Mutating a nanobody against a YjbQ family protein

The binder covers a mixed surface on its target, a YjbQ family protein: a helix carrying both acidic and basic side chains, short stretches of strand, and loops that offer backbone groups and a tryptophan. The binder is a nanobody (VHH) of 122 residues, numbered sequentially along the chain rather than by an antibody scheme.

Target sequence: MLRSIKVRTSKEFEIVDITDEVEKIVRESNVKSGLVVVFTRHTTTALTINENESGLKRDLEELLGKLVPKGMGYMHDRIDNNAHSHLRGILIGPSLTIPVEDGRLLLGTWQSILFIELDGPRTREVYVKVCEC

Starting design: QVQLVESGGGLVQAGGSLRLSCAASGFVSSIKIMAWFRRAPGKEREFVAAIRVRSGITFYTDSVKGRFTISRDHAKNTVSLQMNSLRPEDTAVYYCAAWVYRRSTGETTRYWGQGTRVTVSA

Predicted complex (target, then binder):
């Protein structure tokens, strides 16, 4: 089963918790045991699983700014002025795979599915594929 | 803002049972997780149990598995902790906590109740 989630972002950098939307899709699939793939096709976005806590999200933004600052003479900036956004996305990754057991995502207590906007504001689309196995 | 009020604490003999309740009020629609923590005298606050509000999935620290049950009431705004087979080491002040996520701002906030005392005598 393949579905998508529309995400409207309002800032250049933004972390959106999409856990509830993914859980809804899993429930609607009626898959009791299997896998969920969460995937972004936008090259200036990323996906991760961690705690949805305001301090941690601020720390992540600061870390990315230190590791991959804007305007460091990147070759991609010859085309689009956003090489830092692409590189940050490469460092984090575009895909998550999460087990489904007893019809539920196998997430720990503090784990959230986090969609990361790296070059917003934009309207983005995140794919969710649910497979029985 | 979210306000949390615990109730149901008291004195009980070892092997007995108590049921704690936590009522949430205010901006309750954005609560993602409700949990119980406890603090024994001279110790740090420790996690006991949690429930994900939307999915109903529950989590427990190892020392309480099989003895304690966290659940939501019909009202969604109330979380209970059924504590069976109580031991003297369960003696603590029990705190209700709630995690709120506001999607419009991206902000998360953790709210705490004032606590309810549980004393388990040998």
């Amino acid at each position: 089963m393949l579905r998508s989630i529309k995400v409207r972002t309002s800032k250049e950098f933004e972390i959106v918790d999409i856990t509830d939307e993914v859980e809804k899709i899993v429930r609607e699939s009626n898959v009791k045991s299997g896998l969920v793939v969460v995937f972004t096709r936008h090259t200036t976005t990323a996906l991760t699983i961690n705690e949805n806590e305001s301090g941690l999200k601020r720390d992540l933004e600061e870390l990315l700014g230190k590791l991959v600052p804007k305007g460091m003479g990147y070759m991609h900036d010859r085309i689009d002025n956003n090489a830092h956004s692409h590189l940050r996305g490469i460092l984090i990754g575009p895909s998550l795979t999460i087990p489904v057991e007893d019809g539920r995502l196998l997430l720990g207590t503090w784990q959230s599915i986090l969609f990361i906007e790296l070059d917003g504001p934009r309207t983005r689309e995140v794919y969710v594929k649910v497979c029985e196995c | 803002q979210v306000q949390l009020v615990e109730s149901g604490g008291g004195l009980v003999q070892a092997g007995g049972s108590l049921r704690l309740s936590c009522a949430a009020s205010g901006f309750v629609s954005s609560i993602k997780i409700m949990a119980w923590f406890r603090r024994a005298p001279g110790k740090e606050r420790e996690f006991v149990a949690a429930i994900r509000v939307r999915s109903g999935i529950t989590f427990y620290t190892d020392s309480v598995k099989g003895r304690f049950t966290i659940s939501r009431d019909h009202a969604k705004n109330t979380v209970s902790l059924q504590m069976n087979s109580l031991r003297p080491e369960d003696t603590a002040v029990y705190y209700c906590a709630a995690w709120v996520y506001r999607r419009s701002t991206g902000e998360t906030t953790r709210y705490w109740g004032q606590g309810t005392r549980v004393t388990v005598s040998a």

All structures and binding outcomes here are computed, and none is measured. Each mutant is built on the best design so far and compared with it. Mutations are always in the binder, and target residues are marked as such.

1. According to the structural model, R54Y+I57Y+R103L greatly decreases binding. In the starting design, R54 in CDR2 forms a salt bridge with target D20, and nearby I57 rests against target R104. R103 in CDR3 touches target V16 and pairs with target E21. The mutant cannot be placed reliably on the target. Losing charge pairs is a plausible cause, but the mutations cannot be judged separately. The starting design stays.

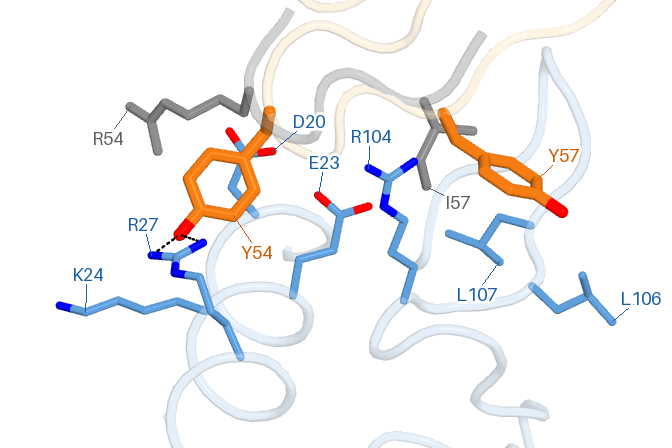
R54Y and I57Y, with old side chains in gray, new ones in orange, and target residues including D20, E23 and R104 in blue. The close-ups each come from a single predicted structure, whose polar contacts are dashed; the text goes by what most predictions agree on, which may be fewer bonds.

2. As a result of Y101T, much of the predicted affinity is lost. Y101 in CDR3 lies against target D17 and N52 and hydrogen-bonds to the backbone of target D17. Threonine keeps a hydroxyl but is probably too short to do the same work. No dependable binding geometry emerges, and the mutation is dropped.

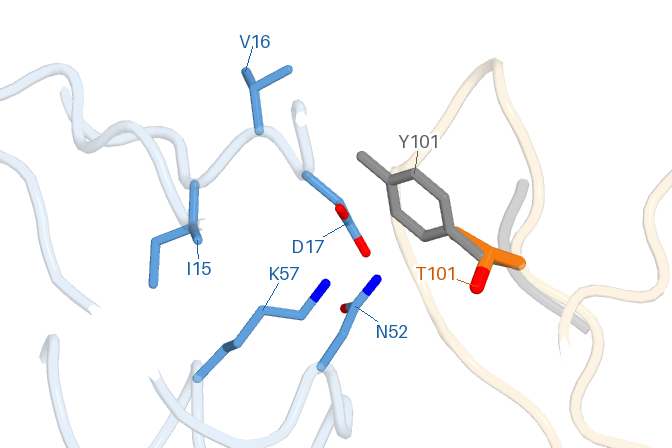
Y101T laid onto the earlier design's pose, near target V16, D17 and N52.

3. Modelled binding after I57L+Y101L is far worse than that of the best design so far. The mutations alter the CDR2 contact with target R104 and remove the CDR3 hydroxyl near the backbone of target D17. The complex is too uncertain to show what the leucines do. Together with mutant 2, this suggests that the starting design leans on Y101, although I57L may contribute. Neither mutation is kept here.

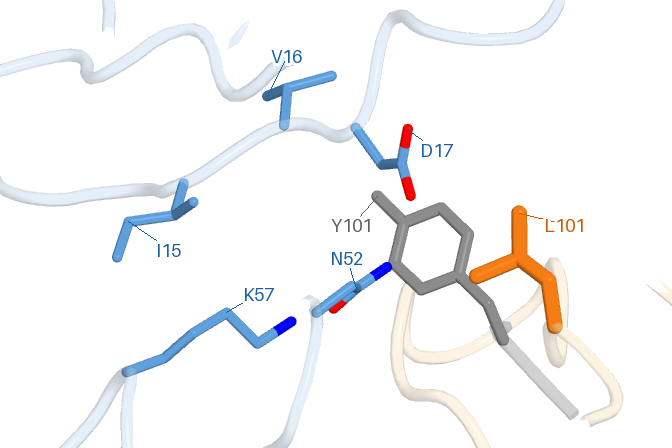
Y101L beside target V16, D17 and N52.

4. Predicted affinity following R52V falls sharply relative to the best design so far. R52 in CDR2 hydrogen-bonds to the backbone of target G108, T109 and Q111. Arginine suits such a loop because its long side chain ends in a fan of hydrogen-bond donors. Valine has neither the reach nor the donors, which may be why the mutant finds no convincing placement. R52 stays.

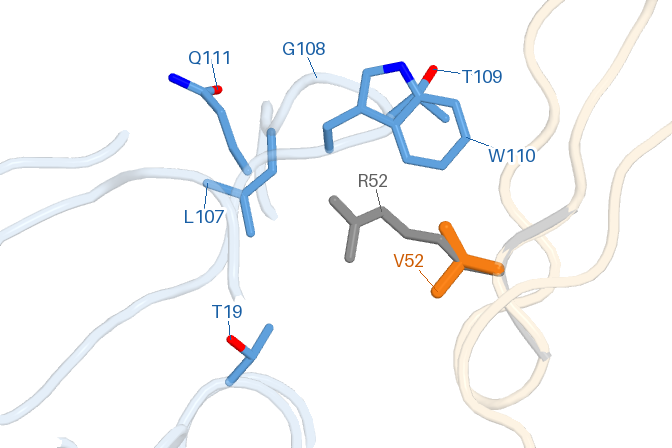
R52V superimposed on the earlier design's pose, with the target loop from L107 to Q111.

5. The binder is altered by I33R+S55I+W99Y, and its predicted grip is greatly loosened. I33 in CDR1 and W99 in CDR3 both sit against target W110, while S55 in CDR2 only grazes target E23 and R104. A charged arginine could disturb the nonpolar packing around that tryptophan. However, the mutant's contacts cannot be read with confidence, and no single mutation can take the blame. The set is discarded.

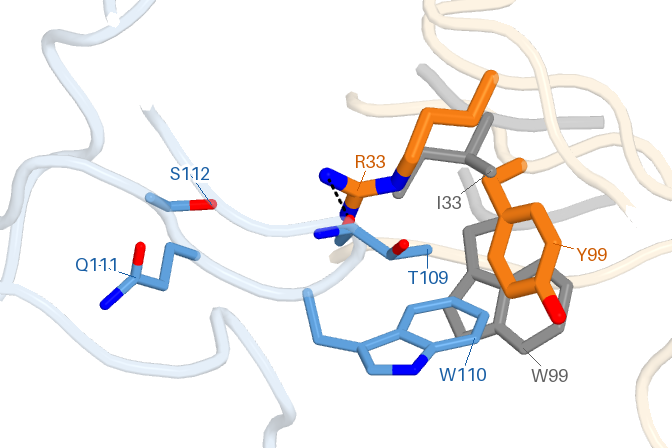
I33R and W99Y near target T109, W110, Q111 and S112.

6. According to the model, I33Y+F59S strongly decreases binding. A bulkier ring replaces I33 beside target W110, and a small polar group replaces the F59 ring in CDR2, which covers target G108 and T109. Crowding at one site or lost packing at the other could be responsible, but there is no trustworthy complex to decide between them. Both original residues stay.

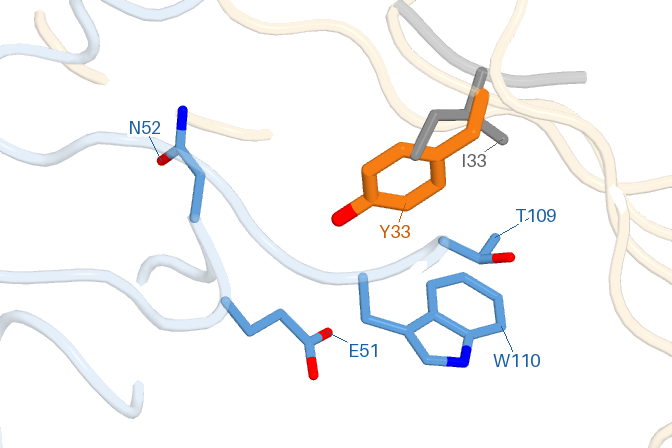
I33Y with target E51, N52, T109 and W110.

7. With T108I, a large share of the computed affinity is lost. T108 in CDR3 touches target N52 and E53 and hydrogen-bonds to the side chain and backbone of target S54. Isoleucine is similarly branched but has no hydroxyl, so it probably cannot sustain this polar arrangement. The binder's position becomes uncertain, and the starting design remains the best so far.

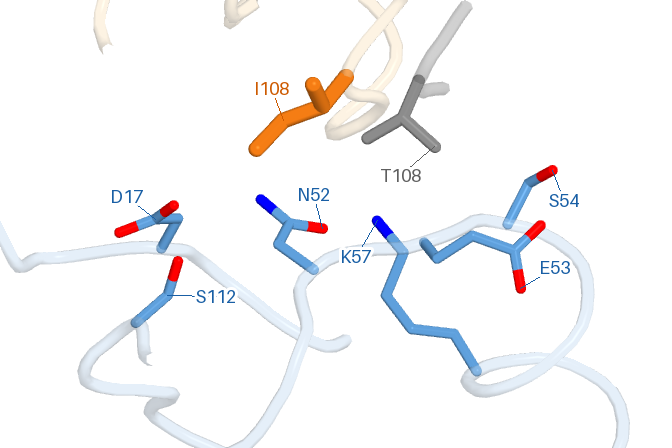
T108I near target N52, E53 and S54.

8. Predicted binding after K32R is better than that of the best design so far. K32 in CDR1 forms a salt bridge with target D20, whereas arginine bridges target D17 and D20, probably helped by its broader charged end. The rest of the interface adjusts. R52 gains a salt bridge to target E23 and contact with target L107, and the S55 backbone hydrogen-bonds to target R104. Y101 loses its hydrogen bond to target D17 and its contact with target N52, and the T108 backbone releases target S54. K32R is carried forward.

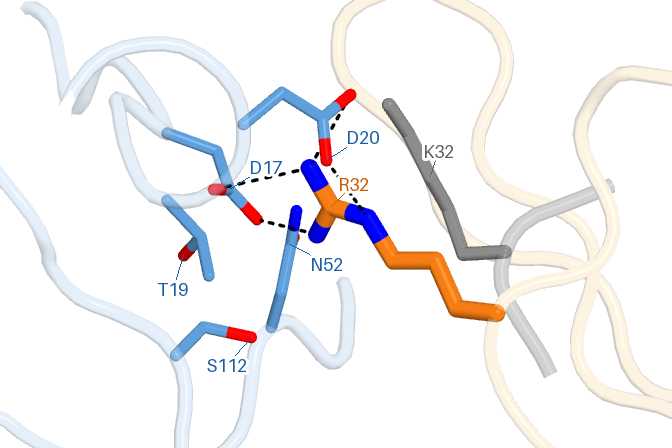
K32R with target D17, T19, D20 and S112.

9. Computed affinity following E107S+T108I increases over the best design so far. In CDR3, the salt bridge from E107 to target K57 becomes a serine hydrogen bond. T108, which by now bonds to the backbone of target N52, gives way to an isoleucine that packs against that residue and pairs with it backbone to backbone. R32 also gains a hydrogen bond to target S112, and I57 reaches target L106. The contrast with mutant 7 suggests that T108I depends on its surroundings, whether through K32R, E107S or both. The pair is kept.

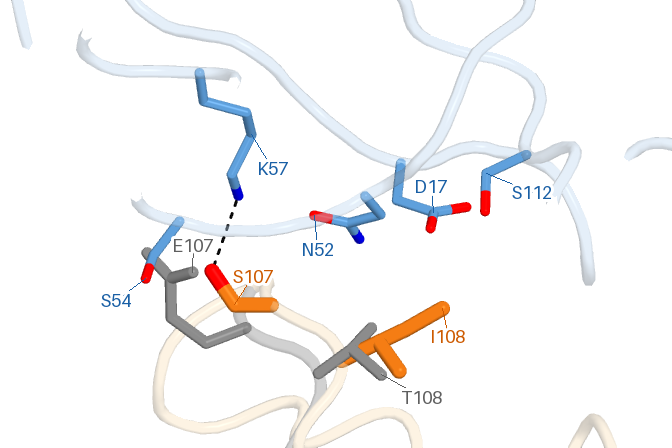
E107S+T108I beside target N52, S54 and K57.

10. The binder is altered by R54F, and its modelled grip tightens. At this stage R54 forms salt bridges with target D20 and E23 but also lies close to the positive charge of target R27. Phenylalanine lies along target E23, K24 and R27, and its backbone hydrogen-bonds to that arginine. Long charged side chains have nonpolar stems, so a ring can plausibly use this helix as a packing surface while relieving the repulsion. R54F is carried forward.

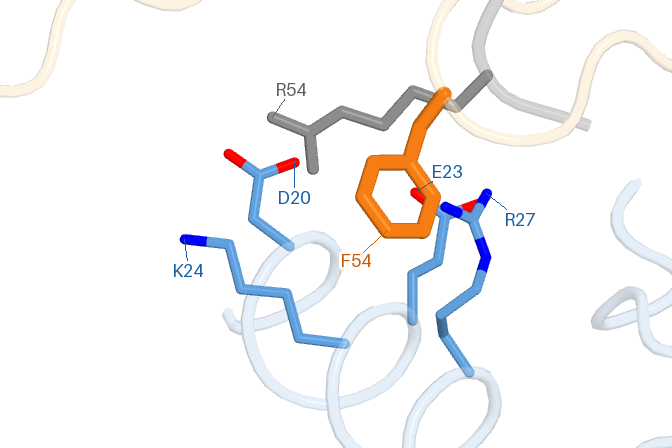
R54F with target D20, E23, K24 and R27.

11. According to the structural model, R32Y+F54L+S55E greatly decreases binding. The mutant gives up the salt bridges from R32 to target D17 and D20, its hydrogen bond to target S112, and the ring on the helix. It also enlarges the small residue next to target R104. The lost salt bridges are a reasonable suspect, but the mutations come together and yield no reliable complex. None is retained.

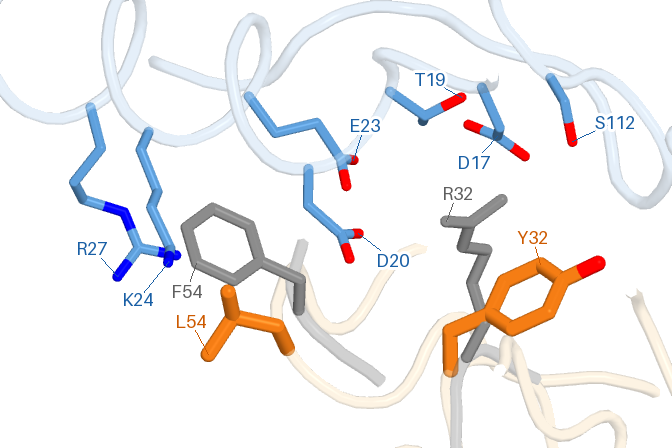
F54L and R32Y laid onto the earlier design's pose, near target D17, D20, E23 and R27.

12. As a result of F54K, predicted affinity is lost. Lysine makes a salt bridge with target D20, and R52 gains one with target E23, but the packing along target E23, K24 and R27 disappears. As in mutant 10, aromatic contact appears to be worth more here than charge pairing, perhaps because exposed salt bridges compete with water. F54 stays.

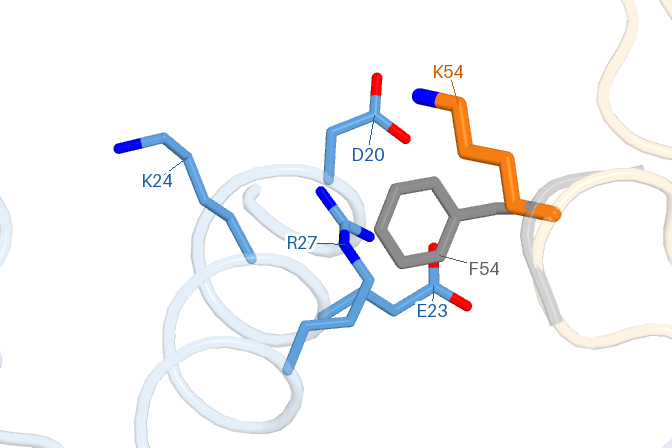
F54K beside target D20, E23, K24 and R27.

13. Expected binding after G106N is on par with that of the best design so far. The G106 backbone in CDR3 hydrogen-bonds to target N52 and K57. Asparagine keeps only the latter link, but bonds to the backbone of target I15 and D17 and touches target V16. Meanwhile S107 loses its hydrogen bond to target K57. The gains and losses seem to cancel, and G106 is retained.

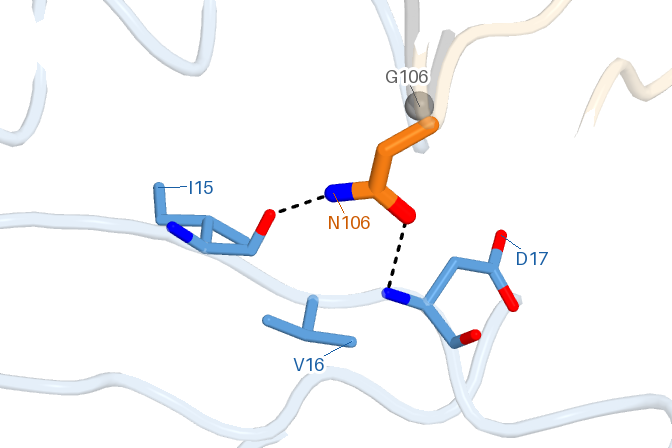
G106N with target I15, V16 and D17.

14. Modelled affinity following I108E drops far below that of the best design so far. Glutamate still lies against target N52 and makes a backbone hydrogen bond with it, but brings a negative charge close to target D17. R32 loses its bond to target S112, and F54 loses contact with target K24. Repulsion beside an aspartate that R32 engages is the likely cost. I108 stays.

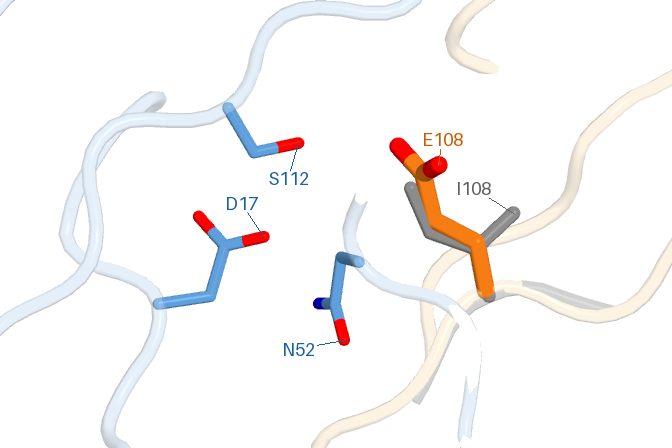
I108E near target D17, N52 and S112.

15. The binder is changed by R52D+F59Q, and its predicted grip is much loosened. R52 touches target L107 and bonds to the backbone of target G108, T109 and Q111, while F59 covers the same loop. Aspartate cannot donate those hydrogen bonds, and glutamine lacks the broad ring. No credible bound arrangement results. This agrees with mutant 4, although the share due to F59Q is unknown. Both mutations are dropped.

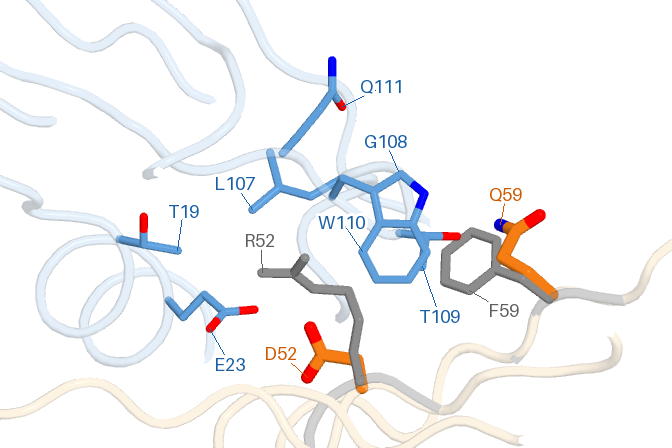
R52D+F59Q superimposed on the earlier design's pose, with target E23 and the target loop from L107 to Q111.

16. According to the model, R32K decreases binding. Lysine keeps the salt bridge with target D20 but no longer engages target D17 or S112. Y101 also comes away from target D17, while S107 gains contact with target S54. This reversal supports the reading of mutant 8: the shape and hydrogen-bonding capacity of arginine seem to matter beyond its charge. R32 stays.

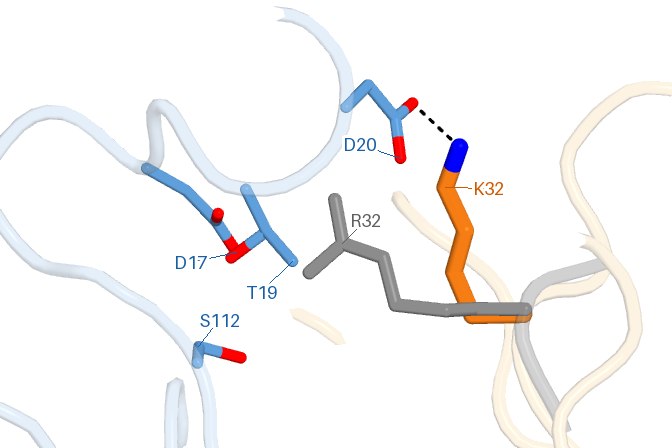
R32K with target D17, T19, D20 and S112.

17. As a result of I57L+W99Y+Y101L, predicted affinity is gained. L57 keeps the contacts with target R104 and L106, and Y99 takes over the packing against target W110. Where Y101 rests on target D17, leucine only brushes target D17, D20 and N52. These contacts do not explain the gain, and no mutation can be credited alone. I57L+Y101L fares very poorly in mutant 3, so the difference may lie in W99Y or in the mutations kept since, which may leave Y101 with less to do. The whole set is kept.

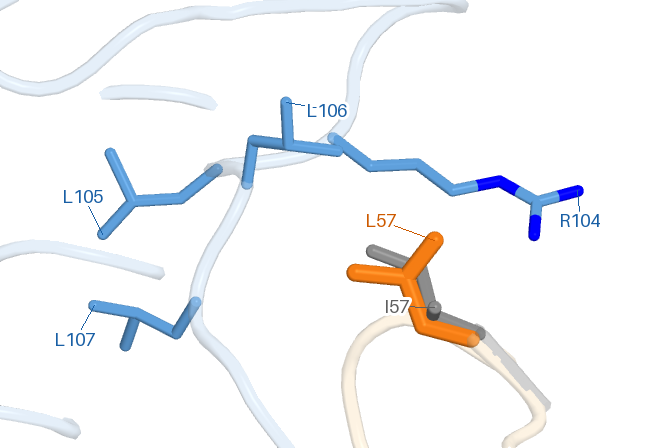
I57L beside target R104, L105, L106 and L107.

Mutant 17 is the best design overall. It carries K32R+R54F+I57L+W99Y+Y101L+E107S+T108I and is predicted to bind far better than the starting design, with a confidently modelled interface.

Final design: QVQLVESGGGLVQAGGSLRLSCAASGFVSSIRIMAWFRRAPGKEREFVAAIRVFSGLTFYTDSVKGRFTISRDHAKNTVSLQMNSLRPEDTAVYYCAAYVLRRSTGSITRYWGQGTRVTVSA

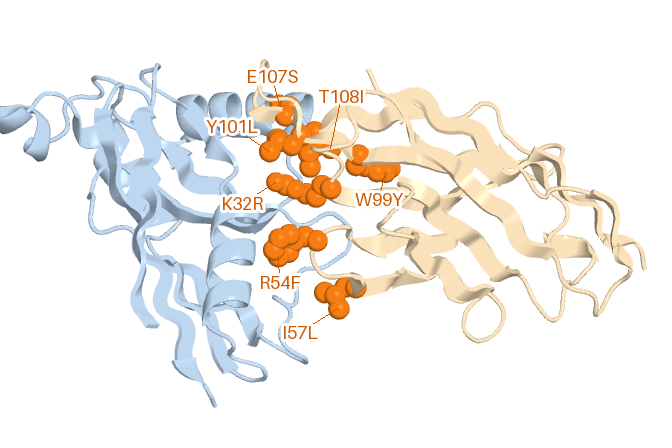
The whole final complex, with the target in pale blue, the binder in pale orange, and side chains that differ from the start as orange spheres.

Against this target, the predictions favor arginine at binder positions 32 and 52. R32 spans target D17 and D20 and reaches target S112, which lysine does not match, and R52 holds the backbone of the target loop from G108 to Q111. Around that loop, the favored design is nonpolar or aromatic: I33, Y99 and framework residues F37 and F47 surround target W110, F59 covers target G108 and T109, and L57 meets target R104 and L106. None of these packing positions is tested alone, so their individual needs are less certain.

At position 54, the predictions prefer phenylalanine along the target helix to arginine or lysine, even at the price of salt bridges. In CDR3 they favor serine at 107 together with isoleucine at 108, next to target K57 and N52, once R32 is present. They argue against a negative charge at 108, a short side chain at 52, and removing the hydroxyl-bearing Y101 or T108 from an interface that still uses their original hydrogen bonds.